Biochemist: What are the target and the starting design?

Structural biologist: The target is the DNA polymerase beta domain protein region from Aminomonas paucivorans: MTGGALDGVASEGVIRGILEEVLKGSPVRVWLFGSRARGDARPLSDWDLFLQMPEGGAVPPDLLARLAEALEASVVPCFVDLVDGARASEGLREKVRKEGLLWRDW

The binder is a nanobody: EVQLVESGGGLVQPGGSLRLSCAASGFTSSSFAMAWFRQAPGKEREGVSGINSSVGSTYYADSVKGRFTISSDNAKNTVYLQMNSLRPEDTAVYYCARSRVNVPTGLKESLFSYWGKGTLVTVSS

A model of the two together, with the target as the first chain:
């Protein structure tokens, strides 16, 4: 693959650090879902993140943009899918409820 | 090995049409945010159009709205730019770009980590 690429454990650390930094003071809950939450991820599998505001509100657009910019500038080699919970389908919400791992609480 | 390969550039008369293709290979993700940029001689590279596979949204620079259409064929991992009503000021090297993070909108270069080598479009009589 991409020899010398950042591995999954190190990538998780970078992603979580960015979440803590950018979301500091914000009431955004973050869930990991998808293959990395199920435990069947490959080394370059996506990072699927479900973002949740209180009362089902939408994540502020400029907060979402700041997250995207920080993640893009990082050394994480994999695709990161940022899903705004307010815009997610009911099927996706159910998937997160069943398999999601809470990475960041309110 | 990750690659983005543009094709479809060439010489075309004003008012003509071209269709650019960007084939992506070596990616393990089925999700993508991709865009076309262009750089005219002596000018800064600028965003042209983008597409996000997760939400299916498309976006365009004001200068190309109504003339250019971005689309994708997910089965072929290919993004297209249909360029109609071409003008001499559309002359540029066109680049395909792909992000590692989906975004709702945006044609900022900083949002894209992967770039093709470009394909030249010349609009001239």
């Amino acid at each position: 693959m991409t020899g010398g690429a950042l591995d999954g454990v190190a990538s998780e650390g970078v992603i979580r650090g960015i979440l803590e930094e950018v979301l500091k003071g914000s009431p955004v809950r973050v869930w990991l879902f998808g293959s990395r939450a199920r435990g069947d991820a490959r080394p370059l599998s996506d990072w699927d993140l479900f973002l949740q505001m209180p009362e089902g509100g939408a994540v502020p657009p400029d907060l979402l943009a700041r997250l995207a910019e920080a993640l893009e500038a990082s050394v994480v080699p994999c695709f990161v899918d940022l899903v705004d919970g307010a815009r997610a389908s009911e099927g996706l919400r159910e998937k997160v409820r069943k398999e999601g791992l809470l990475w960041r609480d309110w | 090995e990750v690659q983005l390969v543009e094709s479809g550039g060439g010489l075309v008369q004003p008012g003509g049409s071209l269709r650019l293709s960007c084939a992506a290979s070596g990616f393990t993700s089925s999700s993508f945010a991709m865009a076309w940029f262009r750089q005219a001689p002596g000018k800064e590279r600028e965003g042209v159009s983008g597409i996000n596979s997760s939400v299916g949204s498309t976006y365009y620079a004001d200068s190309v709205k109504g003339r250019f259409t971005i689309s994708s064929d997910n089965a072929k991992n290919t993004v297209y730019l249909q360029m109609n009503s071409l003008r001499p000021e559309d002359t540029a090297v066109y680049y395909c770009a792909r992000s590692r993070v989906n975004v709702p909108t945006g044609l900022k270069e900083s949002l894209f980590s992967y770039w093709g080598k470009g394909t030249l479009v010349t609009v001239s009589s």

Numbering runs sequentially along each chain, without an antibody scheme. All structures and changes in binding here are computed, not measured.

Biochemist: How does the nanobody sit?

Structural biologist: Its CDR3 runs beside a target strand, R100 and N102 pairing backbones with the target's V80, and reaches the helix bearing E69 and E72. CDR1 meets the target's L44, D46 and F79. This is our first template, the best design so far, against which each mutant is compared.

Biochemist: What does S31R+F112R+S113E do, across CDR1 and CDR3?

Structural biologist: It ranks lower, with no reliable pose. S31 rests against the target's F79, F112 grazes its E72, and S113 hydrogen-bonds to E72. Glutamate there could repel E72, but no mutation is isolated.

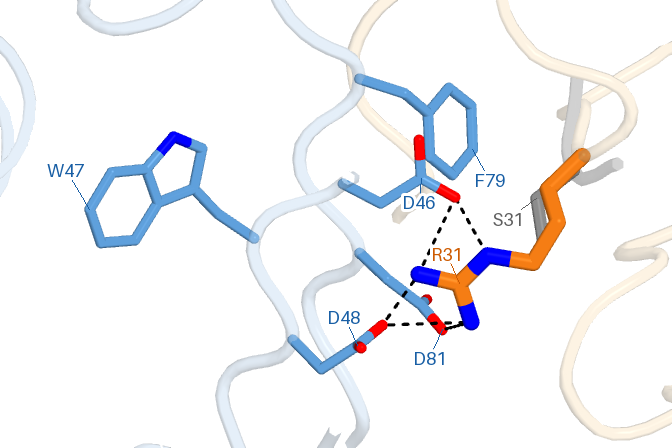
S31R near target D46, F79 and D81, with the old side chain gray, the new orange and target residues blue. Here and below, any dashes link polar atoms that lie close in one sampled model; the text counts only contacts that most of the models share.

Biochemist: And S113N alone?

Structural biologist: Predicted binding is about unchanged. Asparagine, also neutral and polar, still hydrogen-bonds to the target's E72, which gains links to the binder's S99 and R100. The template stays.

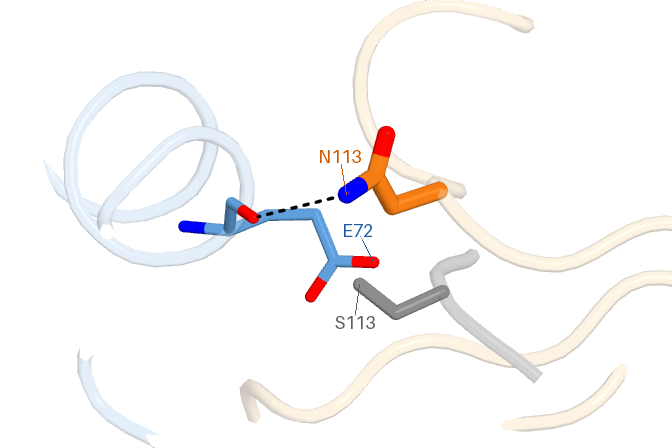
S113N beside target E72.

Biochemist: What about V55W+T105L+L111F, in CDR2 and CDR3?

Structural biologist: Predicted affinity is higher, making this the template. V55 and T105 have no stable contacts, whereas W55 reaches the target's L64, D84 and R87, and L105 its P61, L64 and A65. F111 adds A65 to leucine's contact with E69. Covering more nonpolar surface probably helps, though the credit cannot be divided.

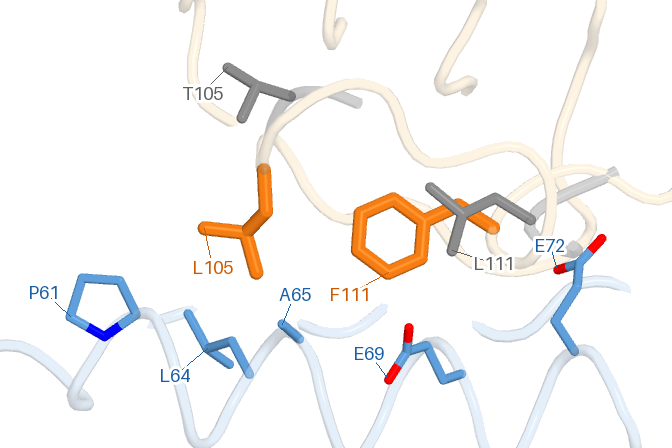
L111F and T105L near target P61, L64, A65 and E69.

Biochemist: R98A+N102S+K108F, all in CDR3?

Structural biologist: That ranks lower. Serine keeps the backbone pairing but loses N102's hydrogen bond to the target's D81. K108's salt bridge to E69 goes, as does R98's faint touch on E72. Removing positive charge near an acidic helix may contribute.

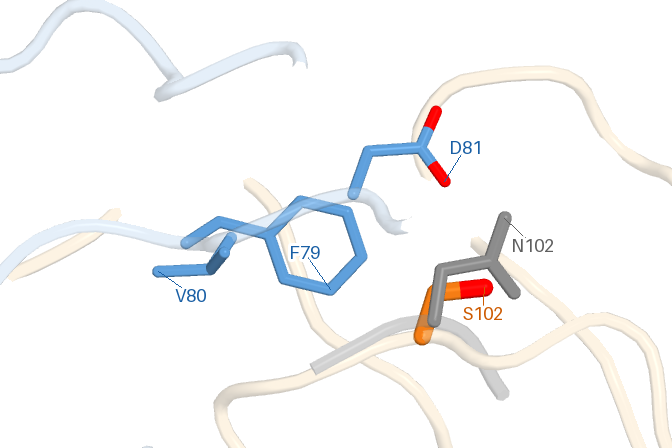
N102S beside target F79, V80 and D81.

Biochemist: How does S29F+V101A+S113K fare?

Structural biologist: Predicted binding is sharply reduced, and the pose is uncertain. In the template, V101 nestles among the target's A68, L71 and L82, a hollow alanine would probably underfill. The side-chain hydrogen bonds from S29 to D46 and S113 to E72 are also at stake.

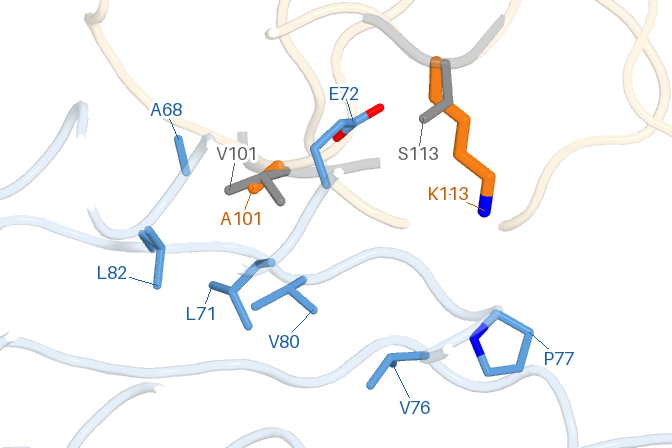
V101A and S113K near target A68, L71, E72 and L82, with the mutant laid onto the template's pose.

Biochemist: And S54G, in CDR2?

Structural biologist: It is predicted to weaken binding. S54 hydrogen-bonds to the target's D81, while glycine makes no lasting contact, suggesting that the hydroxyl is useful.

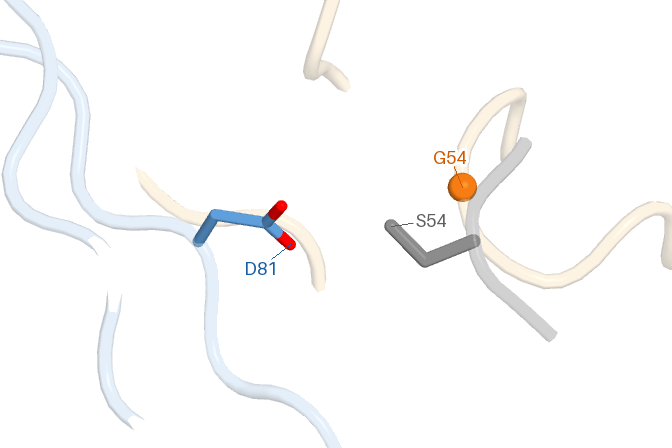
S54G near target D81.

Biochemist: What happens with V101A+S110D+Y114I, in CDR3?

Structural biologist: It ranks far lower, without a trustworthy pose. V101 again shrinks, aspartate replaces a serine that hydrogen-bonds to the target's acidic E69, and Y114, which only brushes P77, is swapped. Poor filling and charge repulsion are both plausible.

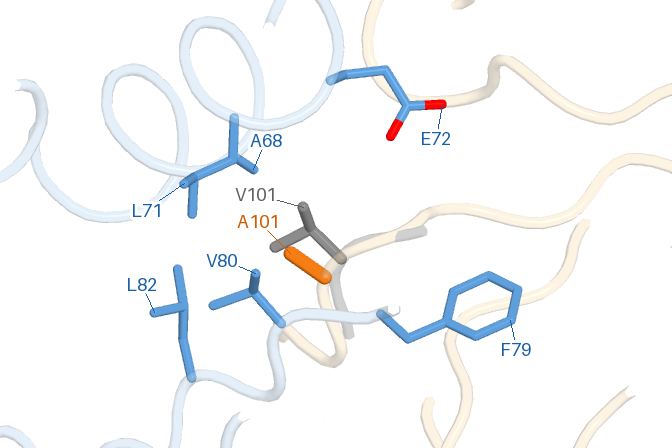
V101A among target A68, L71 and L82.

Biochemist: F111H?

Structural biologist: Predicted affinity is much lower. Histidine still lies against the target's A65 and E69, but the binder's K108 loses its salt bridge to E69. A smaller, more polar ring may cover this helix face less well.

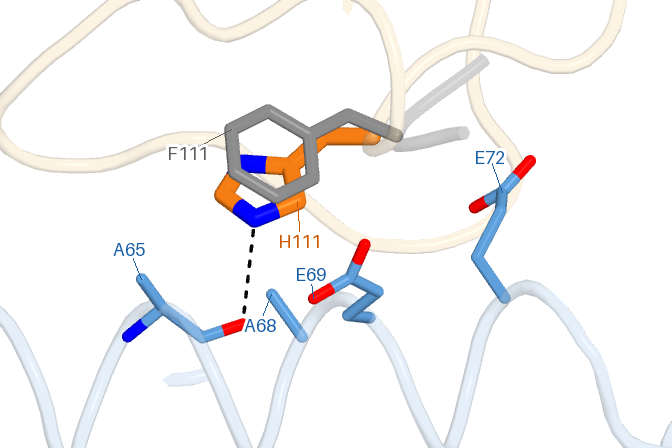
F111H against target A65 and E69.

Biochemist: What does R100G do?

Structural biologist: It is predicted to weaken binding greatly, and no dependable pose emerges. R100 hydrogen-bonds to the target's backbone at E72, S74 and V76, besides pairing with V80. Glycine presumably removes the side-chain anchor and loosens CDR3.

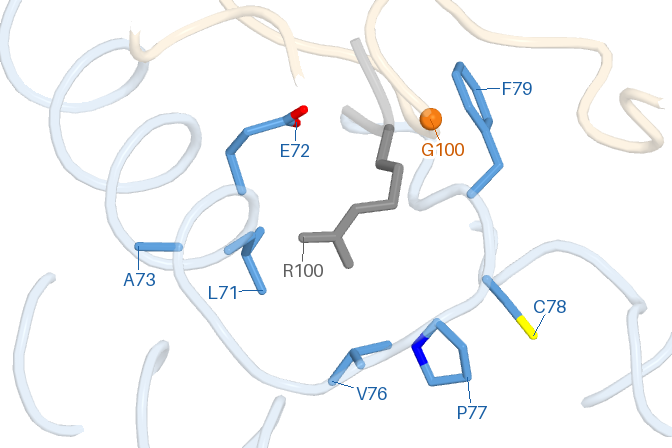
R100G near target E72, V76 and P77, with the mutant laid onto the template's pose.

Biochemist: And Y114M, at the end of CDR3?

Structural biologist: Predicted binding is improved, so this becomes the template. Tyrosine skims the target's P77, and methionine skims E72. The binder's S99 gains a hydrogen bond to E72 while V101 loses one, so the contacts offer no clear reason.

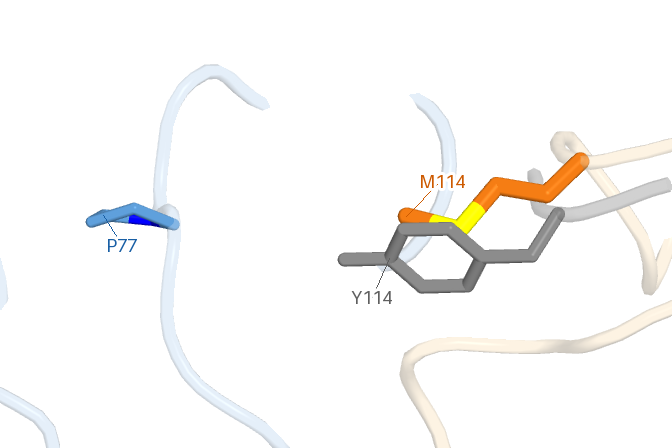
Y114M near target P77.

Biochemist: Back in CDR2, W55E?

Structural biologist: It ranks about level, and W55 stays. In this template tryptophan leans on the target's V83 and R87, while glutamate finds no regular partner. The tryptophan therefore seems dispensable, hinting that L105 or F111 mattered more in the earlier triple mutant.

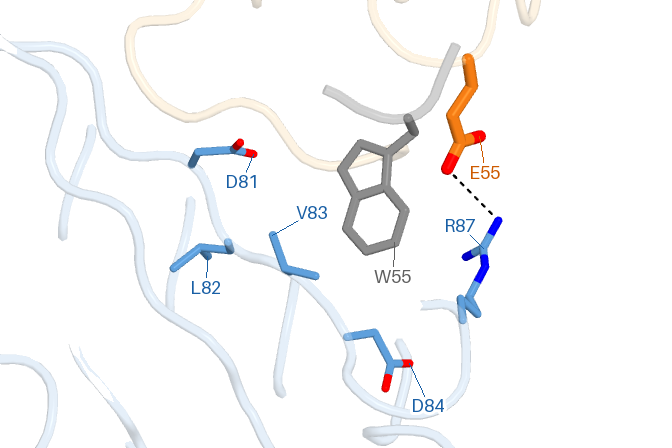
W55E near target V83 and R87.

Biochemist: N52S, in the same loop?

Structural biologist: This ranks higher and is the new template. Asparagine has no consistent contact, and serine only grazes the target's F79. The binder's P104 gains a backbone hydrogen bond to R87, while S29 loses its bond to D46. Any benefit is probably indirect, perhaps letting the loops settle differently.

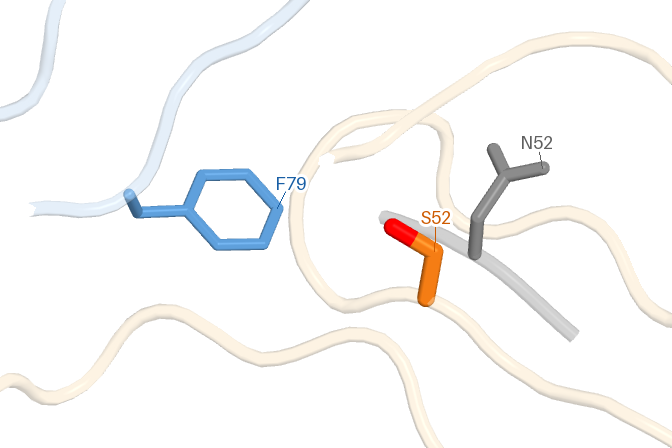
N52S near target F79.

Biochemist: What about V103P, in CDR3?

Structural biologist: Predicted affinity is lower. Valine touches the target's L64, A68 and L82, but proline keeps only L82, and the neighboring P104 loses its bond to R87. The rigid ring likely fits this hydrophobic patch less well.

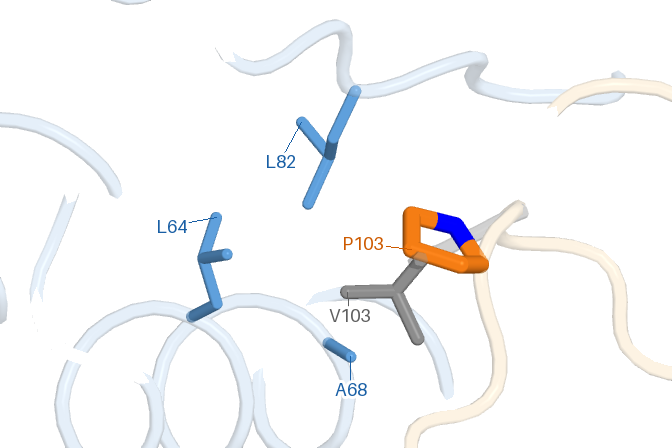
V103P near target L64, A68 and L82.

Biochemist: F111W?

Structural biologist: Predicted binding is greatly reduced. Phenylalanine now covers the target's A65, A68 and E69. Tryptophan adds a hydrogen bond to A65's backbone but loses A68, while the binder's V103 parts from L64 and N102 stops pairing with L82. The larger ring may displace CDR3.

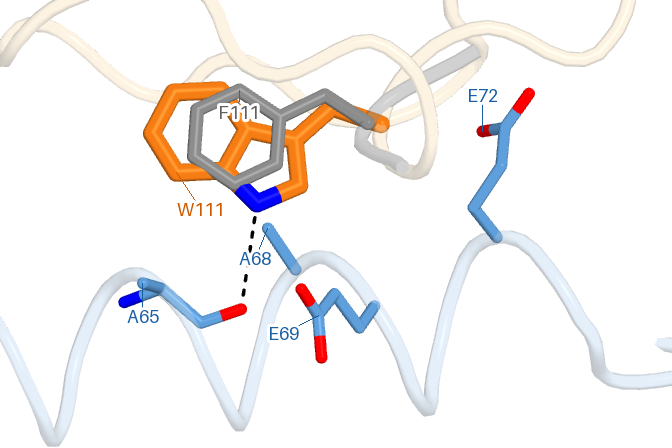
F111W beside target A65, A68 and E69.

Biochemist: And S113N on this template?

Structural biologist: It ranks far lower, though the same mutation was neutral earlier. Both residues hydrogen-bond to the target's E72 and press against it, so the contacts don't explain the drop. Tolerance apparently depends on the surrounding design.

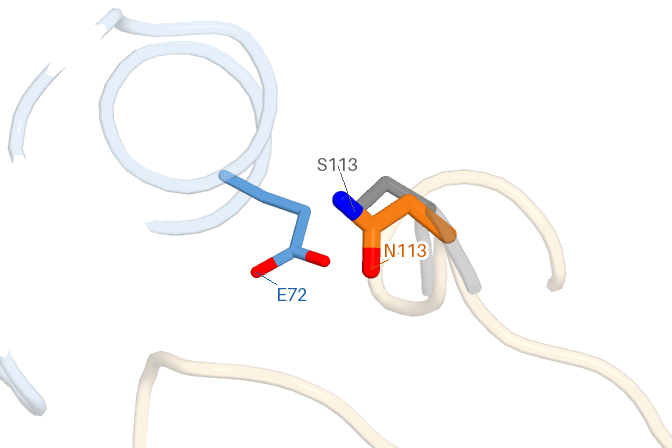
S113N next to target E72.

Biochemist: How does F111R fare?

Structural biologist: It is predicted to weaken binding substantially. Despite the acidic neighborhood, arginine forms no salt bridge and retains only the target's A65, giving up A68 and E69. The binder's N102 also loses its pairing with L82. Charge seems a poor substitute for a nonpolar ring.

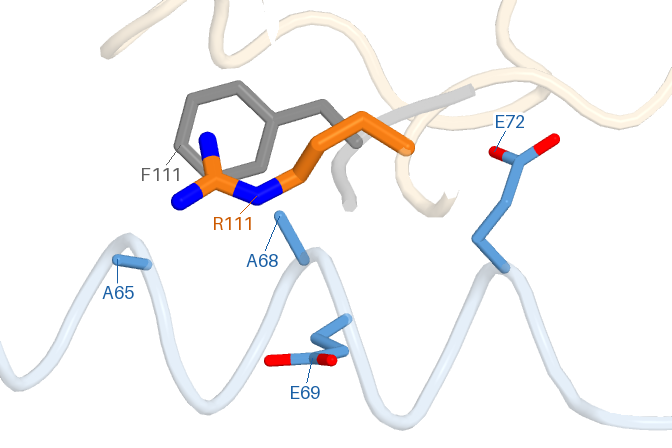
F111R near target A65, A68 and E69.

Biochemist: R100I+N102F+F111Y?

Structural biologist: Predicted affinity is far lower, with no convincing pose. Isoleucine cannot make arginine's side-chain hydrogen bonds, phenylalanine cannot replace N102's bond to the target's D81, and tyrosine adds a hydroxyl to the ring covering the helix. Their effects cannot be separated.

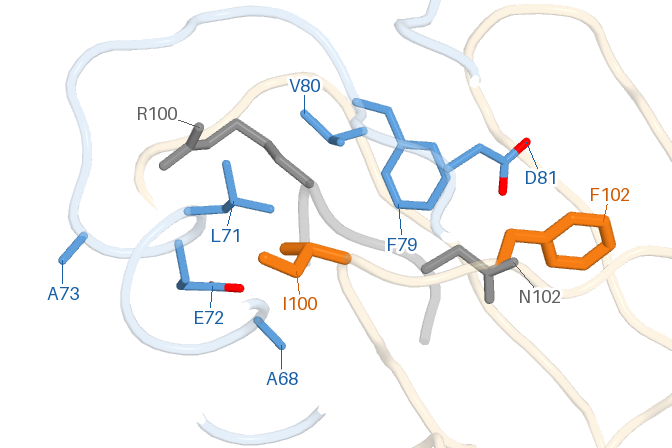
R100I and N102F near target E72, F79, V80 and D81.

Biochemist: And S110V?

Structural biologist: It ranks much lower. Valine still touches the target's E69 but lacks the hydroxyl to hydrogen-bond with it. The binder's N102 and P104 also lose their bonds to L82 and R87, so serine may help position the loop.

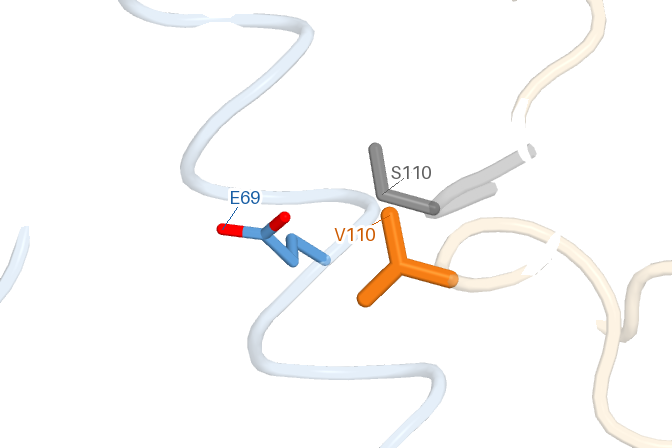
S110V beside target E69.

Biochemist: Which design comes out best?

Structural biologist: The one carrying N52S+V55W+T105L+L111F+Y114M. It ranks far higher than the start, with moderate confidence in its predicted interface: EVQLVESGGGLVQPGGSLRLSCAASGFTSSSFAMAWFRQAPGKEREGVSGISSSWGSTYYADSVKGRFTISSDNAKNTVYLQMNSLRPEDTAVYYCARSRVNVPLGLKESFFSMWGKGTLVTVSS

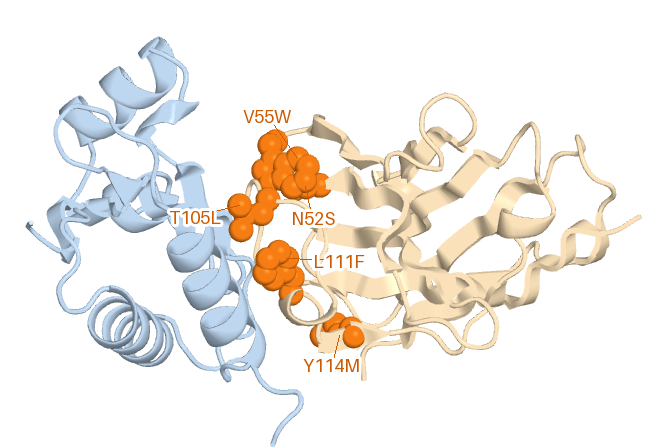
The final complex, target pale blue and binder pale orange, with side chains that differ from the start as orange spheres.

Biochemist: So what does this target want from a binder?

Structural biologist: The predictions favor a CDR3 that pairs with the target's strand at V80 and L82 and covers the adjacent helix. The binder's R100 grips the target backbone around the helix end. Nonpolar V101, V103, L105 and F111 cover the surface formed by the target's P61, L64, A65, A68, L71 and L82, though V101 and L105 are never changed alone.

Around that core, they favor small polar partners for the target's acids: S54 and N102 for D81, S110 for E69 and S113 for E72, with K108's charge also facing E69. Serine at 52 and methionine at 114 are preferred despite little contact, and position 55 appears tolerant. They argue against glycine at 54 or 100, proline at 103, valine at 110, asparagine at 113 in the final design, and histidine, tryptophan or arginine at 111.